# Side-chain requirements for a minibinder against a Hydroidolina glutaredoxin-domain protein

This site asks a binder to cover scattered nonpolar groups while accommodating the charges and exposed backbone between them. It lies across helices and loops of a glutaredoxin domain-containing protein from Hydroidolina, and the binder is an 89-residue minibinder.

Target sequence: MGNTLTNTSTSSTHIDEKINTNCIVVYSTTVCGFCTKAKRLMDEMGLQYSVVEIDRLSPSEGGVVSRSLTEKTNMRTVPQIFINGNLIGGYSELIALQRTGNLLRRVAECDVNCSK

Starting binder sequence: QSEHELNEMYEFWIWLLENAFYSEFENSEFIRRLYEEVESALRSRSLEAMRRIYRRYKRSGRLSKRMMSLLRMIVEFMREVEAMLEALQ

Here is the predicted structure of the unmutated complex.
């Protein structure tokens, strides 16, 4: 029954659900250098994050997720990083927040329903 | 439904390819050319073109294991599509 839904709305709903139930969500691929840098930065800072490796999904599922993400955010590239349900952008925006001390402040403001 | 899903899969591979290479485009004409060749093979849905690309770059030895694996997966995907289309005739 649930497997018959394959449209963009279904995938967009799952994106909304994930970003609103996890403090940090990273949409990523394993073959993207900036994705690796973003994850490494967060690892070095001791931050806990949820990651979706889009290239580890089936091609059909990956196509739906990548298109839905692009439509939601108007970004075609990864990484796409969400904190507390809000898109902050990619690696450039993440590092800018870190350099200004605003990254930890935003993480501290997360709804604690997110897994720590 | 089948053609829409197929188009979505091809667009996904192009998106993956772009995201695997875009950080290198300004610094490597070799990588930019590879991207353009593979994108063209995917958009034309030509398994023959993709196999030629794969063999040429494999012989060159200039790509990382990760990038060669990506190219191999694209070839395998396109082979499966061709088999599926033959089965529908």
């Amino acid at each position: 029954m649930g497997n018959t839904l394959t449209n963009t709305s279904t995938s967009s709903t799952h994106i909304d659900e994930k970003i609103n139930t996890n403090c940090i969500v990273v949409y990523s691929t394993t073959v993207c250098g900036f994705c690796t840098k973003a994850k490494r930065l967060m690892d070095e800072m001791g931050l806990q994050y949820s990651v979706v490796e889009i290239d580890r999904l089936s091609p059909s599922e990956g196509g739906v997720v990548s298109r839905s993400l692009t439509e939601k955010t108007n970004m075609r590239t990864v990484p796409q990083i969400f904190i507390n349900g809000n898109l902050i952008g990619g690696y450039s925006e993440l590092i800018a927040l870190q350099r200004t001390g605003n990254l930890l402040r935003r993480v501290a403001e997360c709804d604690v329903n997110c897994s720590k | 439904q089948s053609e829409h899903e197929l188009n979505e899969m091809y667009e996904f591979w192009i998106w993956l390819l772009e995201n695997a290479f875009y950080s290198e485009f300004e610094n490597s004409e070799f990588i930019r050319r590879l991207y353009e060749e593979v994108e063209s093979a995917l958009r034309s849905r030509s398994l023959e073109a993709m196999r030629r690309i794969y063999r040429r770059y494999k012989r060159s030895g200039r790509l990382s294991k990760r990038m060669m694996s990506l190219l191999r997966m694209i070839v395998e995907f396109m082979r499966e599509v061709e088999a599926m289309l033959e089965a529908l005739q």

All structures here are models, and every effect on binding comes from a calculation on the interface rather than from a measurement.

Binder helix 1 supplies most of the starting interface, running from target P59 and R67, past the target's R76–V78 loop, to target V31 and F34. Binder helix 4 also reaches target V31. Each step edits the working design, the best binder so far. Target residues are labelled as such, and all others belong to the binder.

## Helix 1 and its margins

In step 1, F12->L + A20->E comes out far behind in the prediction. F12 originally lies against target I54, P59, G62 and G63, while A20 meets target V31. The edited binder cannot be placed reliably, so its contacts are unknown. Leucine may cover the glycine-rich surface less well than a flat ring, or glutamate may be too large and polar beside a valine. Neither edit is kept.

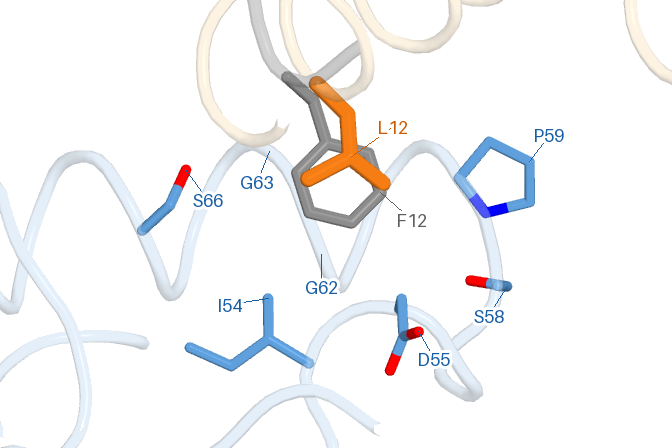
F12->L near target I54, P59, G62 and G63, with the old side chain gray, the new one orange and target residues blue. Each close-up shows one of several predicted models, with close polar atoms joined by dashes; the text goes by what most predictions agree on, which may be fewer bonds.

Step 2, F12->N + S23->T, is predicted to bind far worse and is also dropped. A small amide replaces the ring, and the loop residue resting on target F34 gains a methyl group. No dependable pose emerges. Loss of nonpolar cover at position 12 is a plausible cause, although threonine may contribute.

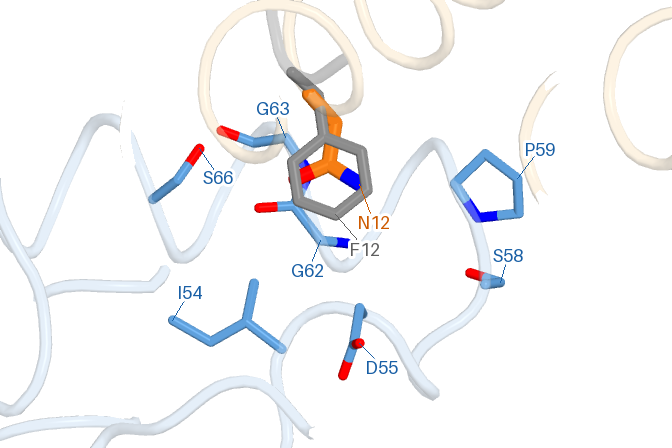
F12->N beside target I54, P59, G62 and G63.

The pair in step 3, E8->A + M67->L, is predicted to be tolerated, with essentially no change. E8 gives up its salt bridge to target R67, and position 67 on helix 4 no longer holds steadily to target V31. Y22 also loses its contact with target T77 and its hydrogen bond to the target V78 backbone. These interactions appear dispensable here, but nothing is gained and the starting sequence remains the working design.

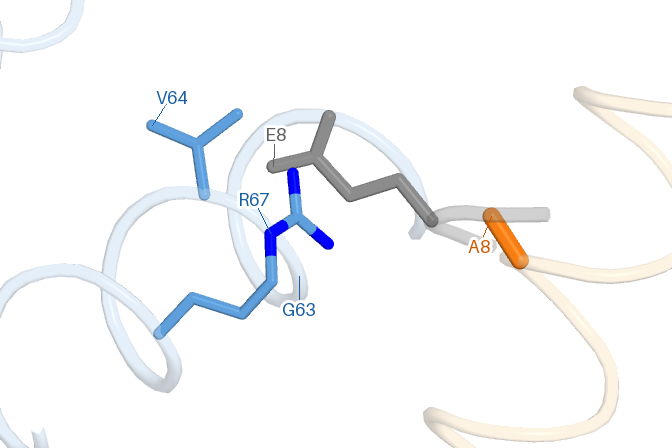
E8->A with target G63, V64 and R67.

With L16->F + E18->R, step 4 is expected to give a much weaker binder. Before the edits, L16 sits against target T29 and D55, and E18 pairs with target R76. Afterwards, the model finds no convincing placement. Phenylalanine may crowd its site, and arginine may repel its former partner, but the effects cannot be separated. Both edits are discarded.

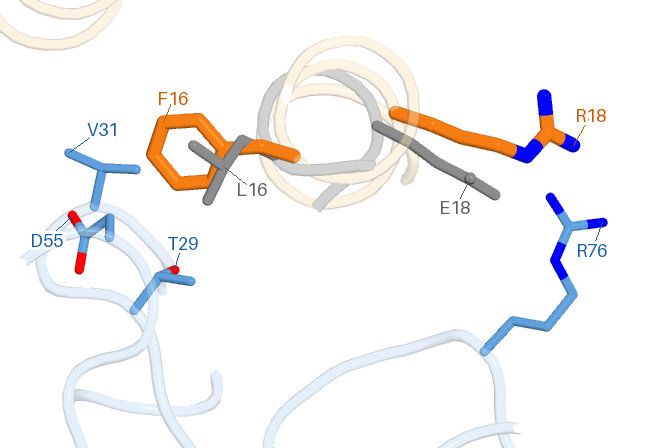
L16->F + E18->R with target T29, V31, D55 and R76.

Step 5 makes M9->E + L16->I, which comes out far ahead in the prediction. E9 retains methionine's contact with target P59, while I16 keeps target D55 and leaves target T29. M73 on helix 4 now meets target D55, and Y22 loses its hold on target T77 and V78. The β-branched isoleucine may let the helices settle differently, but the contacts do not readily explain so large a gain. Both edits enter the working design.

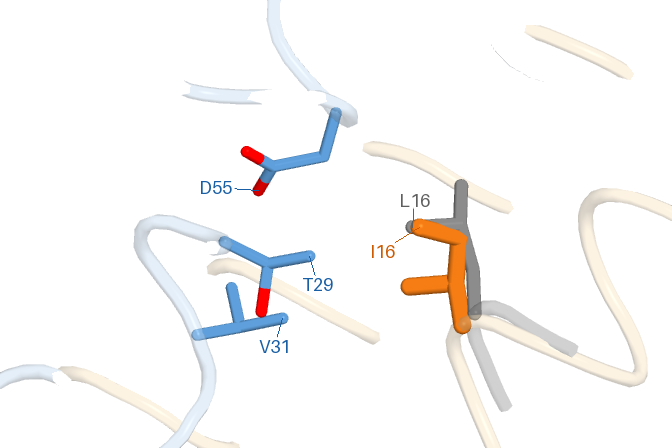
L16->I beside target T29, V31 and D55.

## The target loops and the adjoining helical surface

The single edit of step 6, N19->A, is predicted to be severely damaging. In the working design, N19 nestles against target T77 and V78 and hydrogen-bonds to the backbone of target R76 and V78. Alanine can make no such side-chain bonds, and the binder no longer has a well-defined position. The amide therefore seems to anchor helix 1 to this loop, and N19 stays.

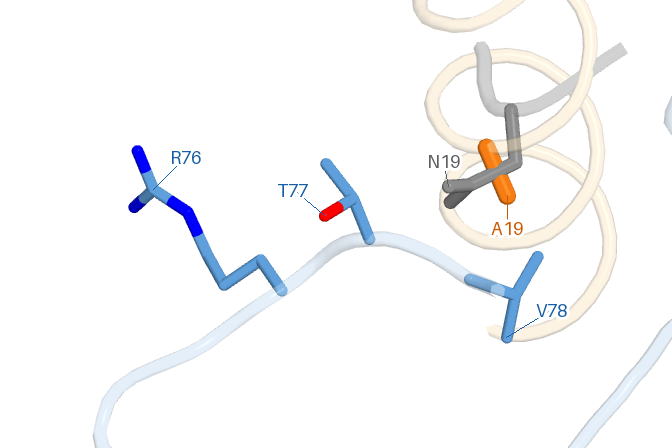
N19->A next to target R76, T77 and V78.

In step 7, F12->Y + L70->Y is predicted to bind much worse. Y12 keeps the ring's contacts and adds a hydrogen bond to the target I54 backbone. On helix 4, Y70 remains on target V31 and bonds to target D55. The binder shifts, however, gaining contacts at target P59, S60 and T77 while A20, S23 and M73 lose theirs with target V31, F34 and D55, respectively. Fitting the larger side chains may cost more than the new bonds return, and the pair is not retained.

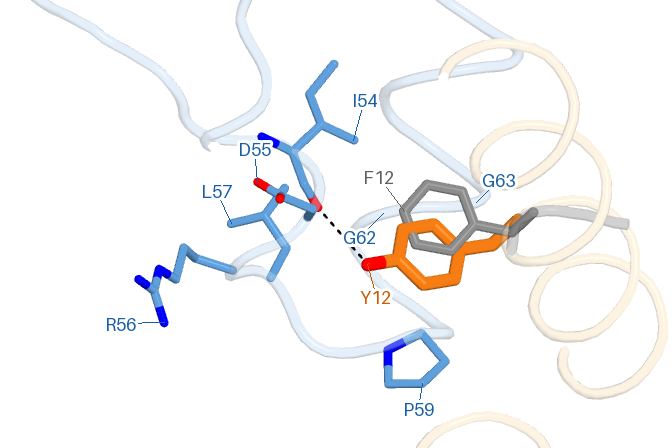
F12->Y among target I54, D55, P59, G62 and G63.

Step 8, Y22->R + S69->K, is expected to yield a stronger binder. Y22 only grazes target F34, whereas R22 lies against target F34 and T77 and hydrogen-bonds to the target V78 backbone. On helix 4, K69 turns serine's marginal contact with target V31 into a fuller one and bonds to target T30, despite the nearby positive charge of target R56. Both new side chains offer a long nonpolar stem with a hydrogen-bonding tip, which may suit these mixed surfaces. They are carried forward together.

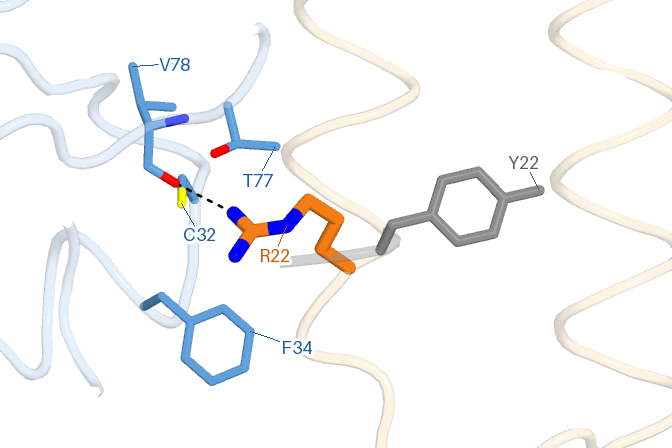
Y22->R with target C32, F34, T77 and V78.

## The surface from target I54 to R67

E9->R + F77->Y, in step 9, comes out behind in the prediction. Both original residues rest on target P59. Y77 on helix 4 preserves that contact, but R9 merely brushes target P59 and S60. The looser fit, the charge reversal or the added hydroxyl could be responsible, and the working design is unchanged.

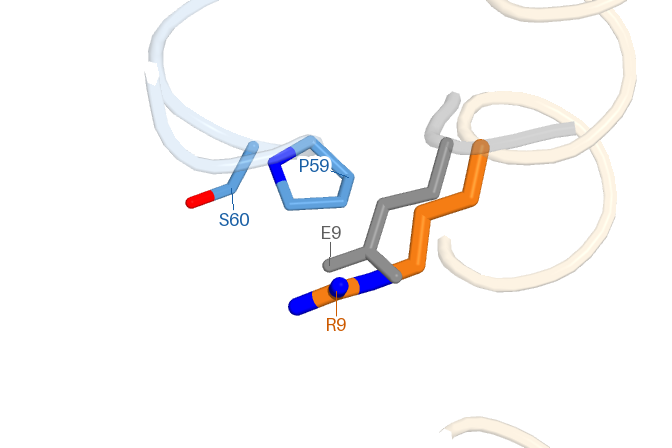
E9->R near target P59 and S60.

Step 10 applies F12->Y alone, and the design is predicted to bind worse. Tyrosine again keeps the ring's contacts and bonds to the target I54 backbone. Meanwhile, I16 moves from target D55 to target T29, and F77 loses target P59. The hydroxyl apparently disturbs neighbouring packing, or costs more to remove from water than its bond repays. F12 is retained.

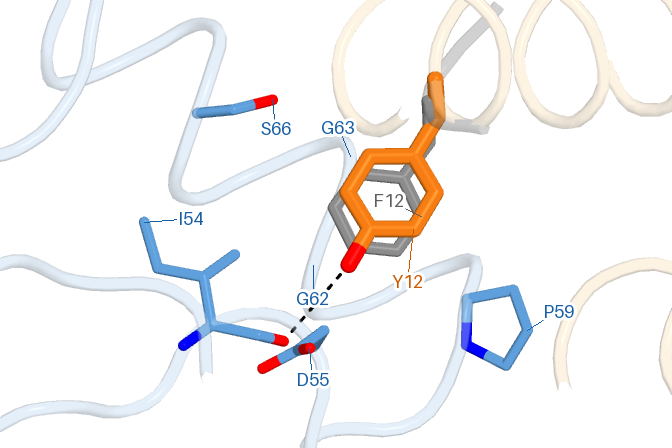
F12->Y with target I54, D55, P59, G62, G63 and S66.

In step 11, E8->A by itself leaves predicted binding about level. The salt bridge with target R67 gives way to a glancing contact. As in step 3, this ion pair seems to add little, perhaps because water competes for charges at the edge of an interface. The working design keeps E8.

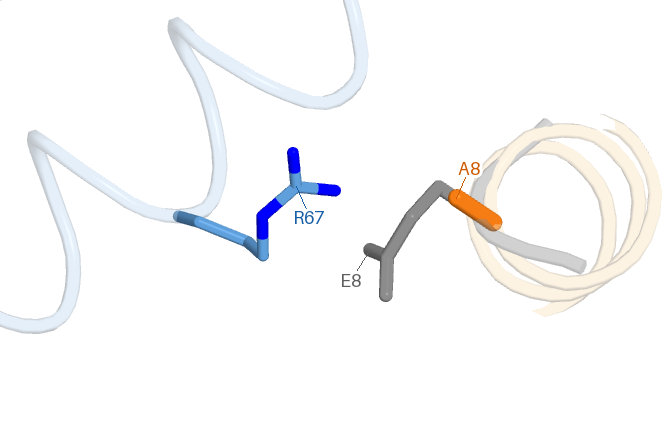
E8->A beside target R67.

## Packing around target V31 and P59

Step 12 introduces A20->L + R66->M, a combination predicted to be highly damaging. Although larger than alanine, L20 scarcely contacts target V31. On helix 4, M66 lies along target V31, C32 and G33 but lacks arginine's hydrogen bond to the target V31 backbone. I16 loses target D55, and R22 loses target F34 and its bond to target V78. New contacts from E9 to target S60 and from E24 to the target G33 backbone do not compensate. Crowding at position 20 and the missing arginine bond are both credible causes, and neither edit is kept.

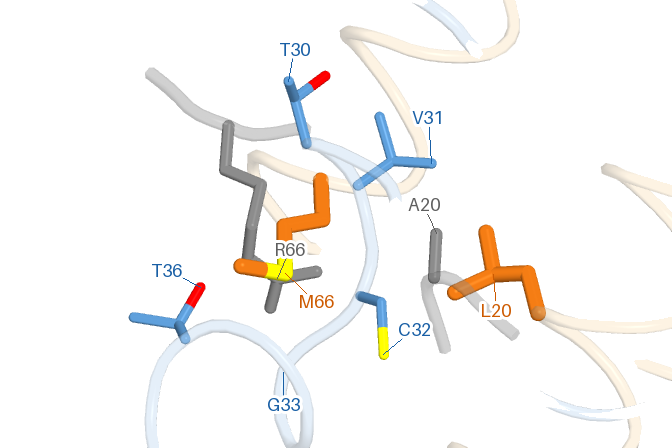
A20->L + R66->M with target T30, V31, C32 and G33.

A20->V + L70->H, in step 13, falls far behind in the prediction and is set aside. Both positions still touch target V31, and E9 gains target S60. However, R22 and S23 lose target F34, and R22 no longer bonds to the target V78 backbone. Extra bulk near target V31 may lever the end of helix 1 away, though the polar histidine could also be at fault.

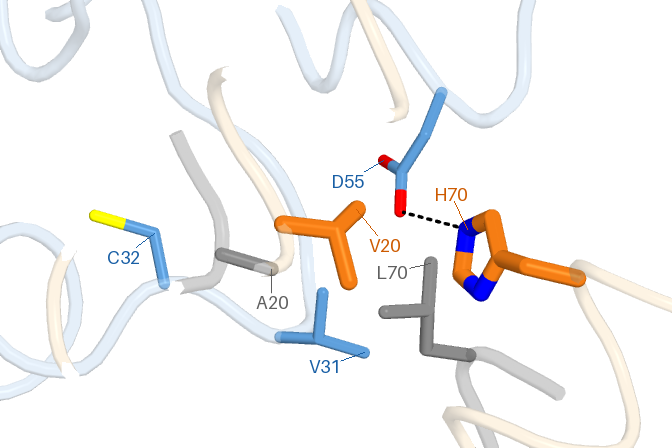
A20->V + L70->H near target V31, C32 and D55.

The edit in step 14, W13->F, is predicted to be advantageous. Tryptophan only skims target P59, whereas phenylalanine settles onto it, and neighbouring F12 gains a contact with target S66. Aromatic faces often pair well with proline, and the smaller ring probably fits this space more easily. F13 joins the working design.

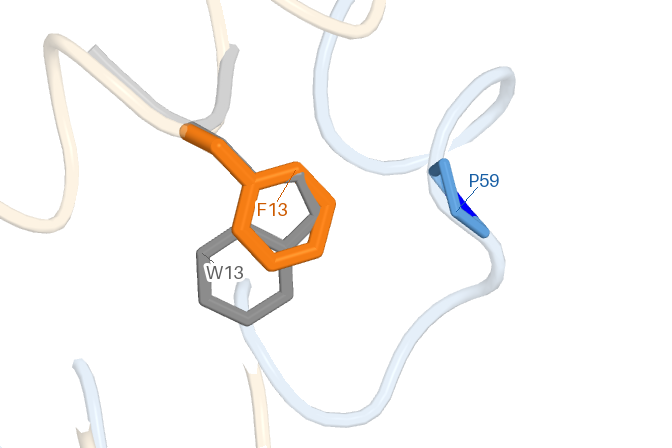
W13->F beside target P59.

## Polar contacts along the target loops

Step 15, N19->M + R66->Q, is expected to produce a far weaker binder. M19 still lies against target T77 and V78 but loses the backbone hydrogen bond. Q66 gives up arginine's bond to the target V31 backbone and hardly reaches target T30 and V31. Packing of E8 on target R67 and of F12 on target S66 is also lost. Together with step 6, this suggests that position 19 needs its polar group, although Q66 may share the blame. The pair is dropped.

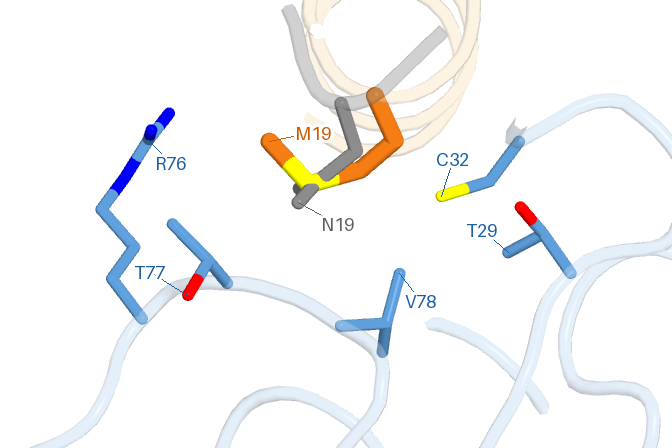
N19->M with target T29, C32, R76, T77 and V78.

In step 16, E18->Q is predicted to be tolerated, with no clear gain or loss. A hydrogen bond to target R76 replaces the salt bridge, suggesting that a neutral polar partner is sufficient. E18 remains in place.

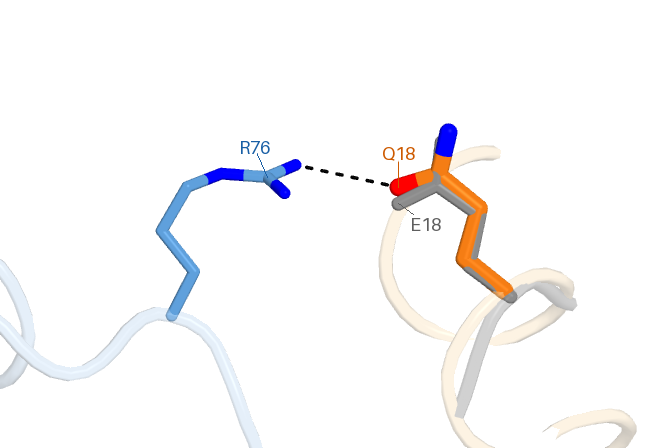
E18->Q next to target R76.

## The whole interface

The best design overall is the one from step 14, carrying M9->E + W13->F + L16->I + Y22->R + S69->K. It is predicted to bind far better than the starting design, and its interface is modelled with confidence.

Final binder sequence: QSEHELNEEYEFFIWILENAFRSEFENSEFIRRLYEEVESALRSRSLEAMRRIYRRYKRSGRLSKRMMKLLRMIVEFMREVEAMLEALQ

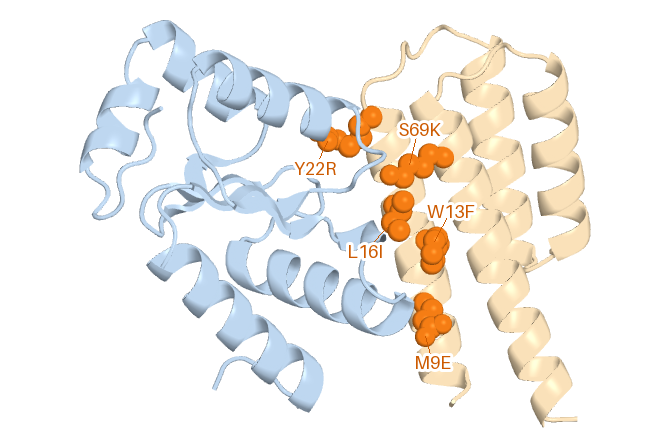
The final complex, with the target pale blue, the binder pale orange and side chains that differ from the start as orange spheres.

The predictions favor a binder that combines close nonpolar packing with hydrogen bonds to the target's loop backbone. The clearest evidence comes from single edits, which support asparagine at position 19 against the target R76–V78 loop, phenylalanine at 12 over target I54, P59, G62 and G63, and phenylalanine at 13 on target P59.

Paired edits give less specific support to E9 with I16, and to the long side chains of R22 with K69. They also suggest keeping a small alanine at 20 and a backbone-bonding arginine at 66, both beside target V31. The salt bridges appear less important, since position 8 accepts alanine and position 18 accepts glutamine.

The predictions disfavor removing the amide at 19 or adding a hydroxyl to the ring at 12. Less certainly, they argue against nonaromatic residues at 12, larger residues at 20, rings at 16 or 70, and arginine at 9 or 18. A new hydrogen bond appears to help at this site only when the surrounding packing survives.